Side-chain preferences at an antibody interface with a GIY-YIG nuclease family protein

The surface covered by the antibody Fv spans a strand, neighbouring helices and several loops of its target, a GIY-YIG nuclease family protein from Sphingomonadales. All structures and binding effects described here are computed and await experimental confirmation.

Target sequence: MRQERQPCVYLLTNGLYGAIYIGVTSDLLGRLVQHREGLISGFTSRFKIHRLVHFEIFDTMESAIAREKQFKNWRRQWKINPINSGNPQWVDLAVGFGLPPLARSGRTNGS

Starting Fv: VH: QVQLQESGPGLVKPSETLSLTCTVSGFFFFLHRFHWVRQAPGKGLEWLGVIQLGGKIYYNTPFTSRLTISVDTSKNQFSLKLSSVTAADTAVYYCARSNVTAFDHWGQGTLVTVSS VL: EIVLTQSPDFQSVTPKEKVTITCRASQSDSDYKHWYQQKPDQSPKLLIKHVEFLASGIPSRFSGSGSGTDFTLTINSLEAEDAATYYCQQGDYSYRTFGQGTKLEIK

Heavy- and light-chain residues carry the prefixes H: and L: and are numbered sequentially along each chain; unprefixed residues belong to the target. Initially, H:Asn99 and L:Lys49 hydrogen-bond to the strand backbone at Ile57, L:Phe53 lies against the helix bearing Arg67, and L:Asp31 forms a salt bridge with that arginine. Each design is made from, and compared with, the best so far, called the template.

Judged against the starting template, H:H32F with L:S94G confers improved predicted binding. H:His32 only grazes Ile57, whereas phenylalanine packs against it, plausibly a better match for an aliphatic side chain. L:Gly94 gains a backbone hydrogen bond to Ser85 as L:Tyr93 loses its own. Both substitutions are carried forward, their contributions unresolved.

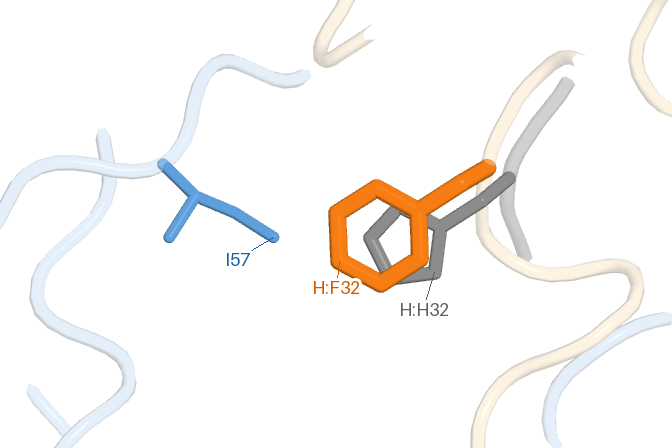
H:H32F beside Ile57, with the old side chain gray, the new one orange and the target blue. Here and below, any dashes link polar atoms that lie close in one sampled model; the text counts only contacts that most of the models share.

Binding under H:L53V, L:Y32R and L:S56K is predicted to be severely impaired. In the template, H:Leu53 contacts Phe55 and Leu93, L:Tyr32 hydrogen-bonds to Glu56 and Arg67, and L:Ser56 meets Asp59. The new design cannot be placed reliably, so repulsion between L:Arg32 and Arg67 remains conjecture.

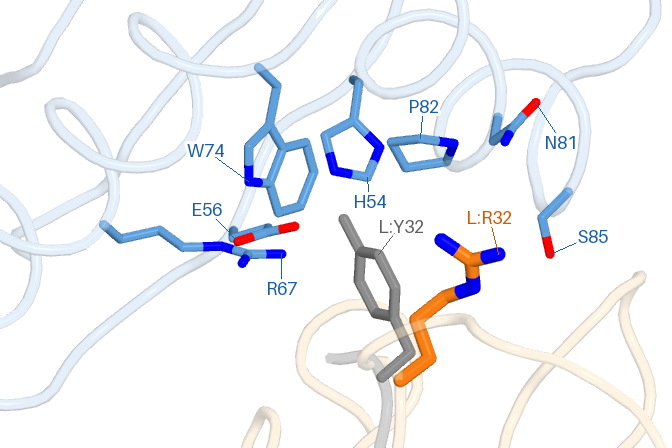
L:Y32R among target residues including Glu56, Arg67 and Pro82.

For H:R33Y with L:D31N, the computed verdict is strongly destabilizing. H:Tyr33 bonds to the Gly86 backbone, where this template's arginine has no stable contact. L:Asn31 stays against Trp74 but reduces the Arg67 salt bridge to a hydrogen bond, and the lost charge pairing may outweigh that gain.

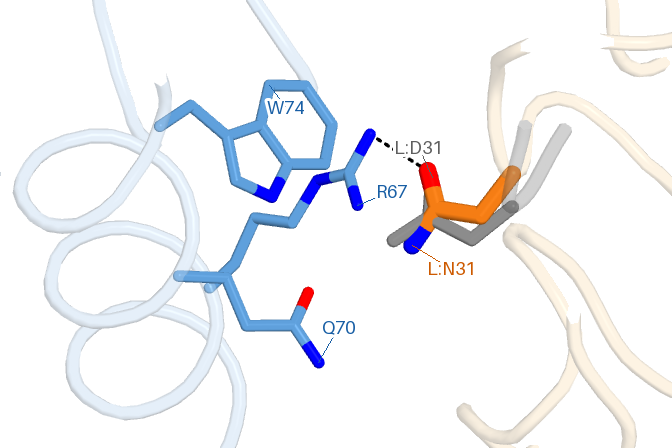
L:D31N with Arg67, Gln70 and Trp74.

In essence, H:N99Y with L:A55R pushes predicted binding downward. L:Arg55 gains a salt bridge to Asp59, and H:Tyr99 lies along Phe55, Glu56 and Ile57. However, the asparagine's hydrogen bond to the Ile57 backbone disappears, suggesting that the strand prefers a polar partner to extra bulk.

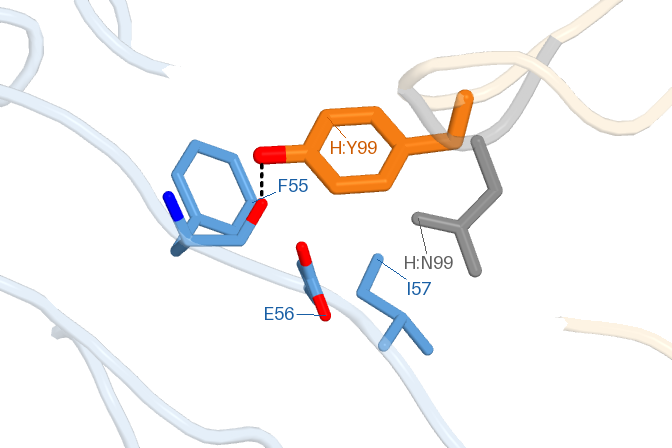
H:N99Y with Phe55, Glu56 and Ile57.

Together, H:L53P, H:V100T and L:Y32E are expected to strengthen the complex. H:Pro53 keeps Leu93 but leaves Phe55, and H:Thr100 keeps His54 but leaves Glu56. L:Glu32 gives up the tyrosine's hydrogen bonds and sits near the like-charged Glu56. These local changes do not explain the gain, which may come from a shifted pose that brings H:Leu31 onto Gly96 and restores the bond from H:Arg33 to Gly86. This design becomes the template.

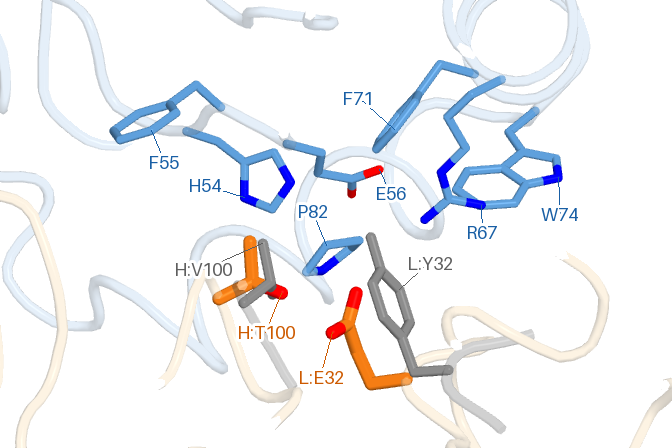
L:Y32E and H:V100T near His54, Glu56 and Arg67.

Relative to this new template, H:F28T, H:L31F and H:N99G confer greatly diminished predicted binding. Position H:28 remains peripheral. H:Leu31 rests on Phe55, Gly96 and Phe97, whereas phenylalanine meets Gln6, Ile57 and Phe97 in a displaced pose. H:Gly99 bonds to Ile57 through its backbone but lacks the asparagine's bond to Phe55. Either rearrangement could be costly.

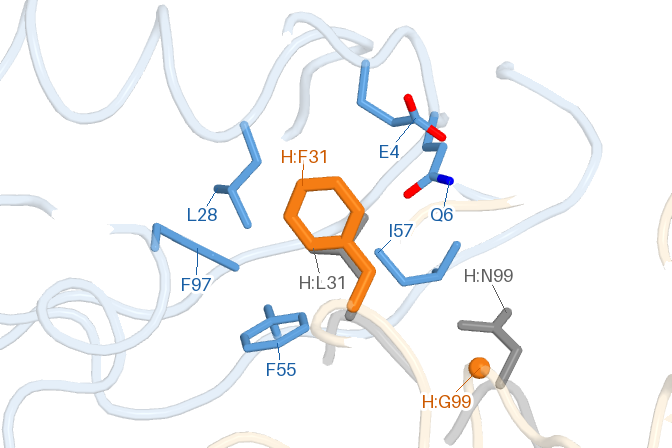
H:L31F and H:N99G near Phe55, Ile57 and Phe97, with the old binder superposed on the new pose.

Modelled binding under H:L31F and L:G91V is sharply impaired. The phenylalanine retains Phe55 but trades Gly96 and Phe97 for neighbours including Leu28, Leu29 and Leu32. L:Val91 keeps the backbone bond to Ser85 and adds packing there, while H:Gln52 and H:Tyr58 leave Pro88. The larger side chains may unseat the heavy chain from that loop.

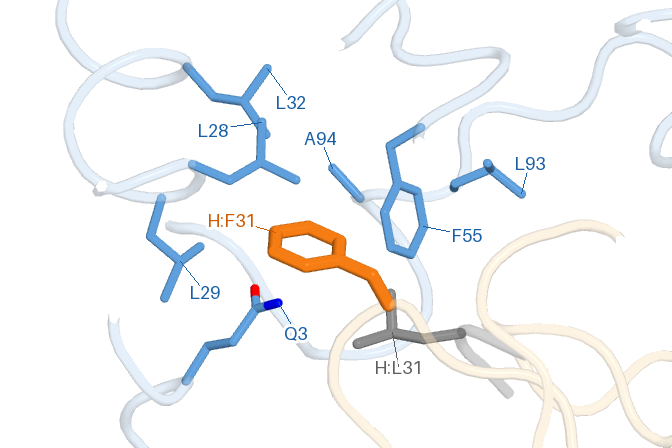
H:L31F with Leu28, Leu29, Leu32 and Phe55.

The design carrying H:R33Y and L:A55Q is computed to be highly destabilizing for binding. Tyrosine reproduces the arginine's contacts with Gly86, and L:Gln55, like alanine, merely brushes Asp59. Contacts elsewhere are both gained and lost, leaving no clear explanation for so large a decline.

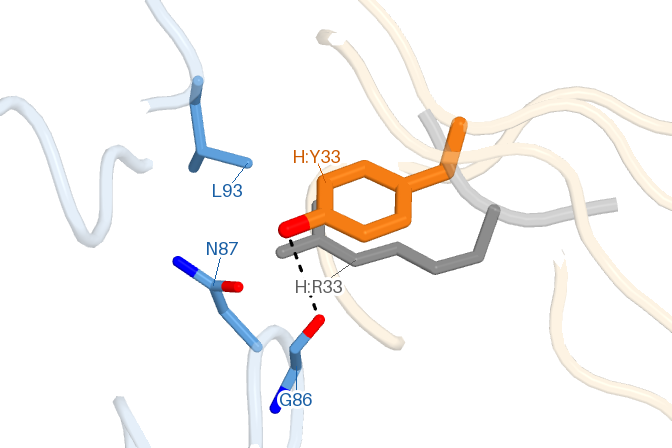
H:R33Y with Gly86, Asn87 and Leu93.

Overall, H:K56M, L:S30A and L:E52N drive predicted binding steeply downward. Methionine preserves the lysine's packing against Gln89, and L:Ala30 forfeits only glancing contacts with Trp78 and Asn81. The shorter L:Asn52 loses the hydrogen bond to Gln70, and H:Asn99 loses its bond to Ileucine's backbone at Ile57, making these polar losses the likelier cause.

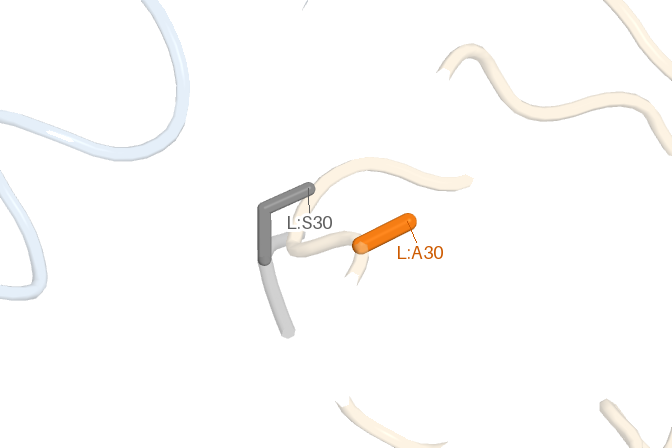
L:S30A, with the old binder superposed on the new pose and no target residue near enough to draw.

The combination of H:R33H, L:F53S and L:R96I is expected to weaken the complex greatly. No dependable pose emerges, but serine could hardly replace a ring that covers Phe58, Ser63, Ala66, Arg67 and Gln70. Histidine may also fall short of Gly86, while L:Arg96 has only a marginal contact with Ser85 to lose.

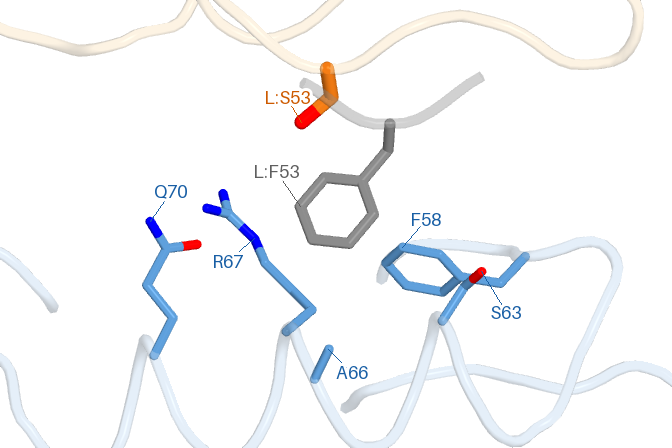
L:F53S with Phe58, Ser63, Ala66, Arg67 and Gln70.

Compared with the template, H:P53L, L:E52H and L:G94T confer much poorer predicted binding. The restored leucine touches Leu93 as proline does, and L:Thr94 makes no lasting contact. L:His52 loses the glutamate's bond to Gln70, which may contribute alongside lost heavy-chain packing against Pro88.

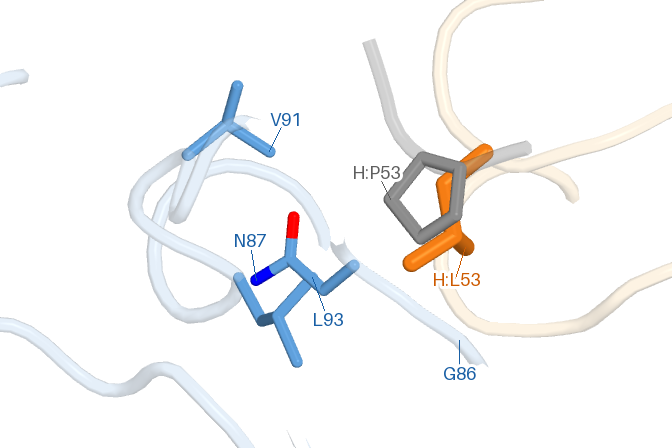
H:P53L with Gly86, Asn87, Val91 and Leu93.

Binding under H:F28T and H:L31F is predicted to be heavily impaired. H:Thr28 only skims Gln3, while H:Phe31 keeps Phe97 but leaves Phe55 and Gly96 as the pose moves. The pair is thus unfavourable even with H:Asn99 retained, and the more closely packed position H:31 is the likelier source.

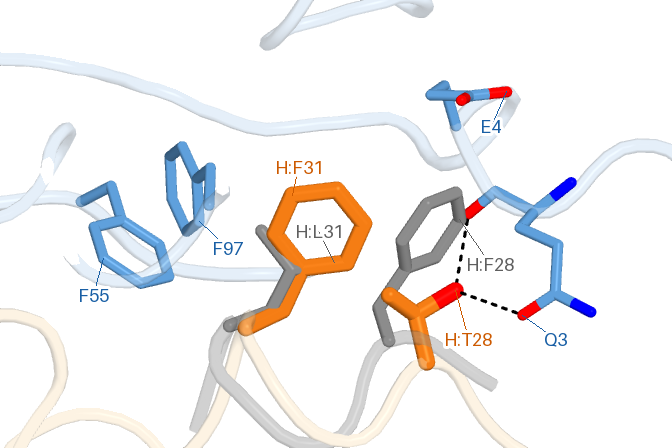
H:L31F and H:F28T near Gln3, Glu4, Phe55 and Phe97, with the old binder superposed on the new pose.

For L:H50Q, L:G91N and L:Y93Q, the predicted verdict is severe destabilization. In the template, L:His50 lies against Glu56 and hydrogen-bonds to Arg67, while the backbones of L:Gly91 and L:Tyr93 bond to Ser85. Both sites may be disturbed, although the new complex is too uncertain to show how.

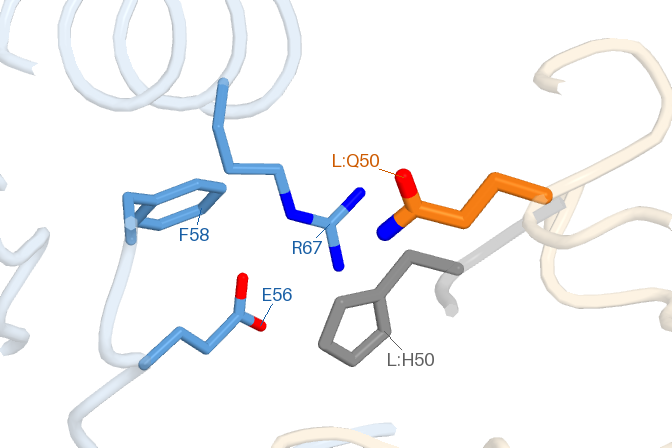
L:H50Q with Glu56, Phe58 and Arg67.

Put simply, H:P53L, H:T101R and L:F53M push modelled binding far downward. The original residues contact Leu93, Ser85 and the Arg67 helix, respectively. Arginine may crowd the space threonine occupies, and methionine lacks the ring's flat face, but no trustworthy pose is available to check either idea.

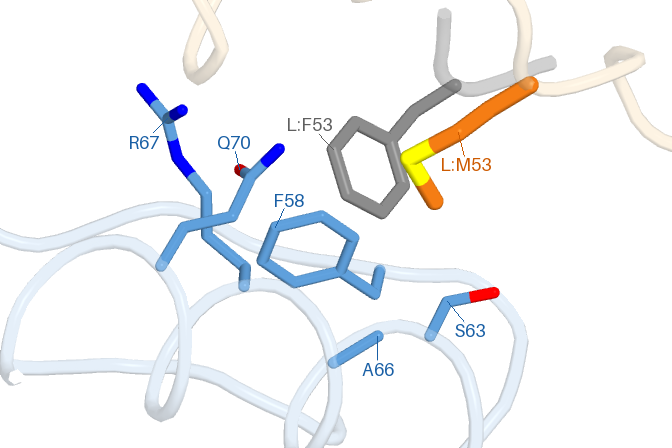
L:F53M with Phe58, Ala66, Arg67 and Gln70.

Introducing H:T101Y, L:H50D and L:G91S is expected to leave the complex much weaker. Two small residues beside Ser85 grow, and an acid replaces the histidine next to Glu56. Crowding and repulsion are plausible, though the binder's placement is again unresolved.

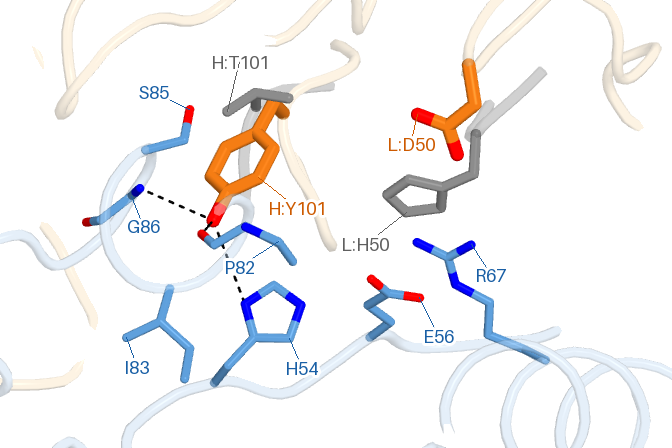
H:T101Y and L:H50D near Glu56, Arg67 and Ser85.

Against the template, H:R33Y with L:F53M confers diminished predicted binding. The pose shifts, H:Tyr33 lacks the arginine's bond to Gly86, and L:Met53 retains only a light touch on Phe58. A flexible chain appears to cover the helix less well than a ring, although its effect is not isolated.

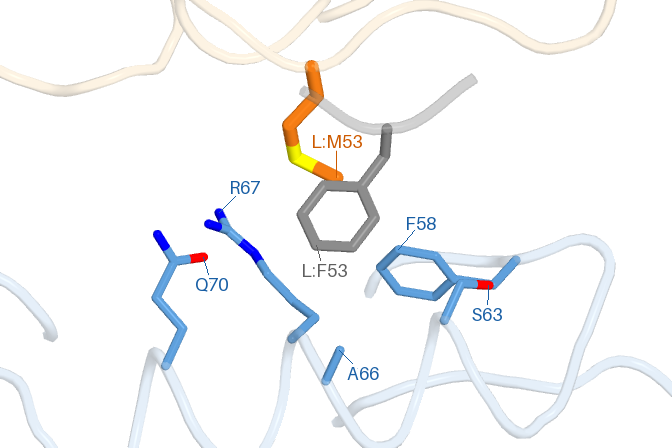
L:F53M with Phe58, Ser63, Ala66, Arg67 and Gln70.

The best design overall therefore combines H:H32F, H:L53P, H:V100T, L:Y32E and L:S94G. It is predicted to bind far better than the starting Fv, with a confidently modelled interface.

Final Fv: VH: QVQLQESGPGLVKPSETLSLTCTVSGFFFFLFRFHWVRQAPGKGLEWLGVIQPGGKIYYNTPFTSRLTISVDTSKNQFSLKLSSVTAADTAVYYCARSNTTAFDHWGQGTLVTVSS VL: EIVLTQSPDFQSVTPKEKVTITCRASQSDSDEKHWYQQKPDQSPKLLIKHVEFLASGIPSRFSGSGSGTDFTLTINSLEAEDAATYYCQQGDYGYRTFGQGTKLEIK

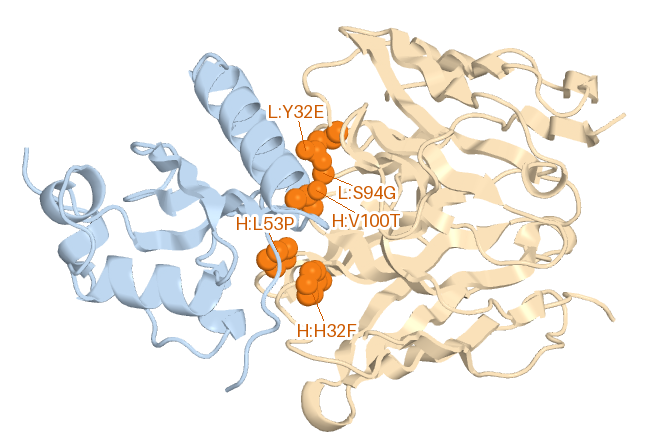
The final complex, with the target pale blue, the binder pale orange and side chains that differ from the start as orange spheres.

Because substitutions come in groups, the preferences at single positions are inferences. Along the strand, the predictions favor hydrophobic packing beside backbone hydrogen bonds: H:Phe32 against Phe55 and Ile57, H:Leu31 against Phe55, Gly96 and Phe97, and H:Asn99 and L:Lys49 as polar partners for the backbone. At the Arg67 helix they favor aromatic L:Phe53, hydrogen-bonding L:His50, and the acids L:Asp31 and L:Glu52 facing Arg67 and Gln70. From Ser85 to Leu93 they favor compact H:Thr101, L:Gly91 and H:Pro53, with H:Arg33 reaching Gly86 and H:Gln52 and H:Tyr58 resting on Pro88.

The predictions disfavor designs that put aromatic rings at H:31, H:33 or H:99, add bulk beside Ser85, remove the acids at L:31 or L:52, or give up the ring at L:53, even where new contacts appear in exchange.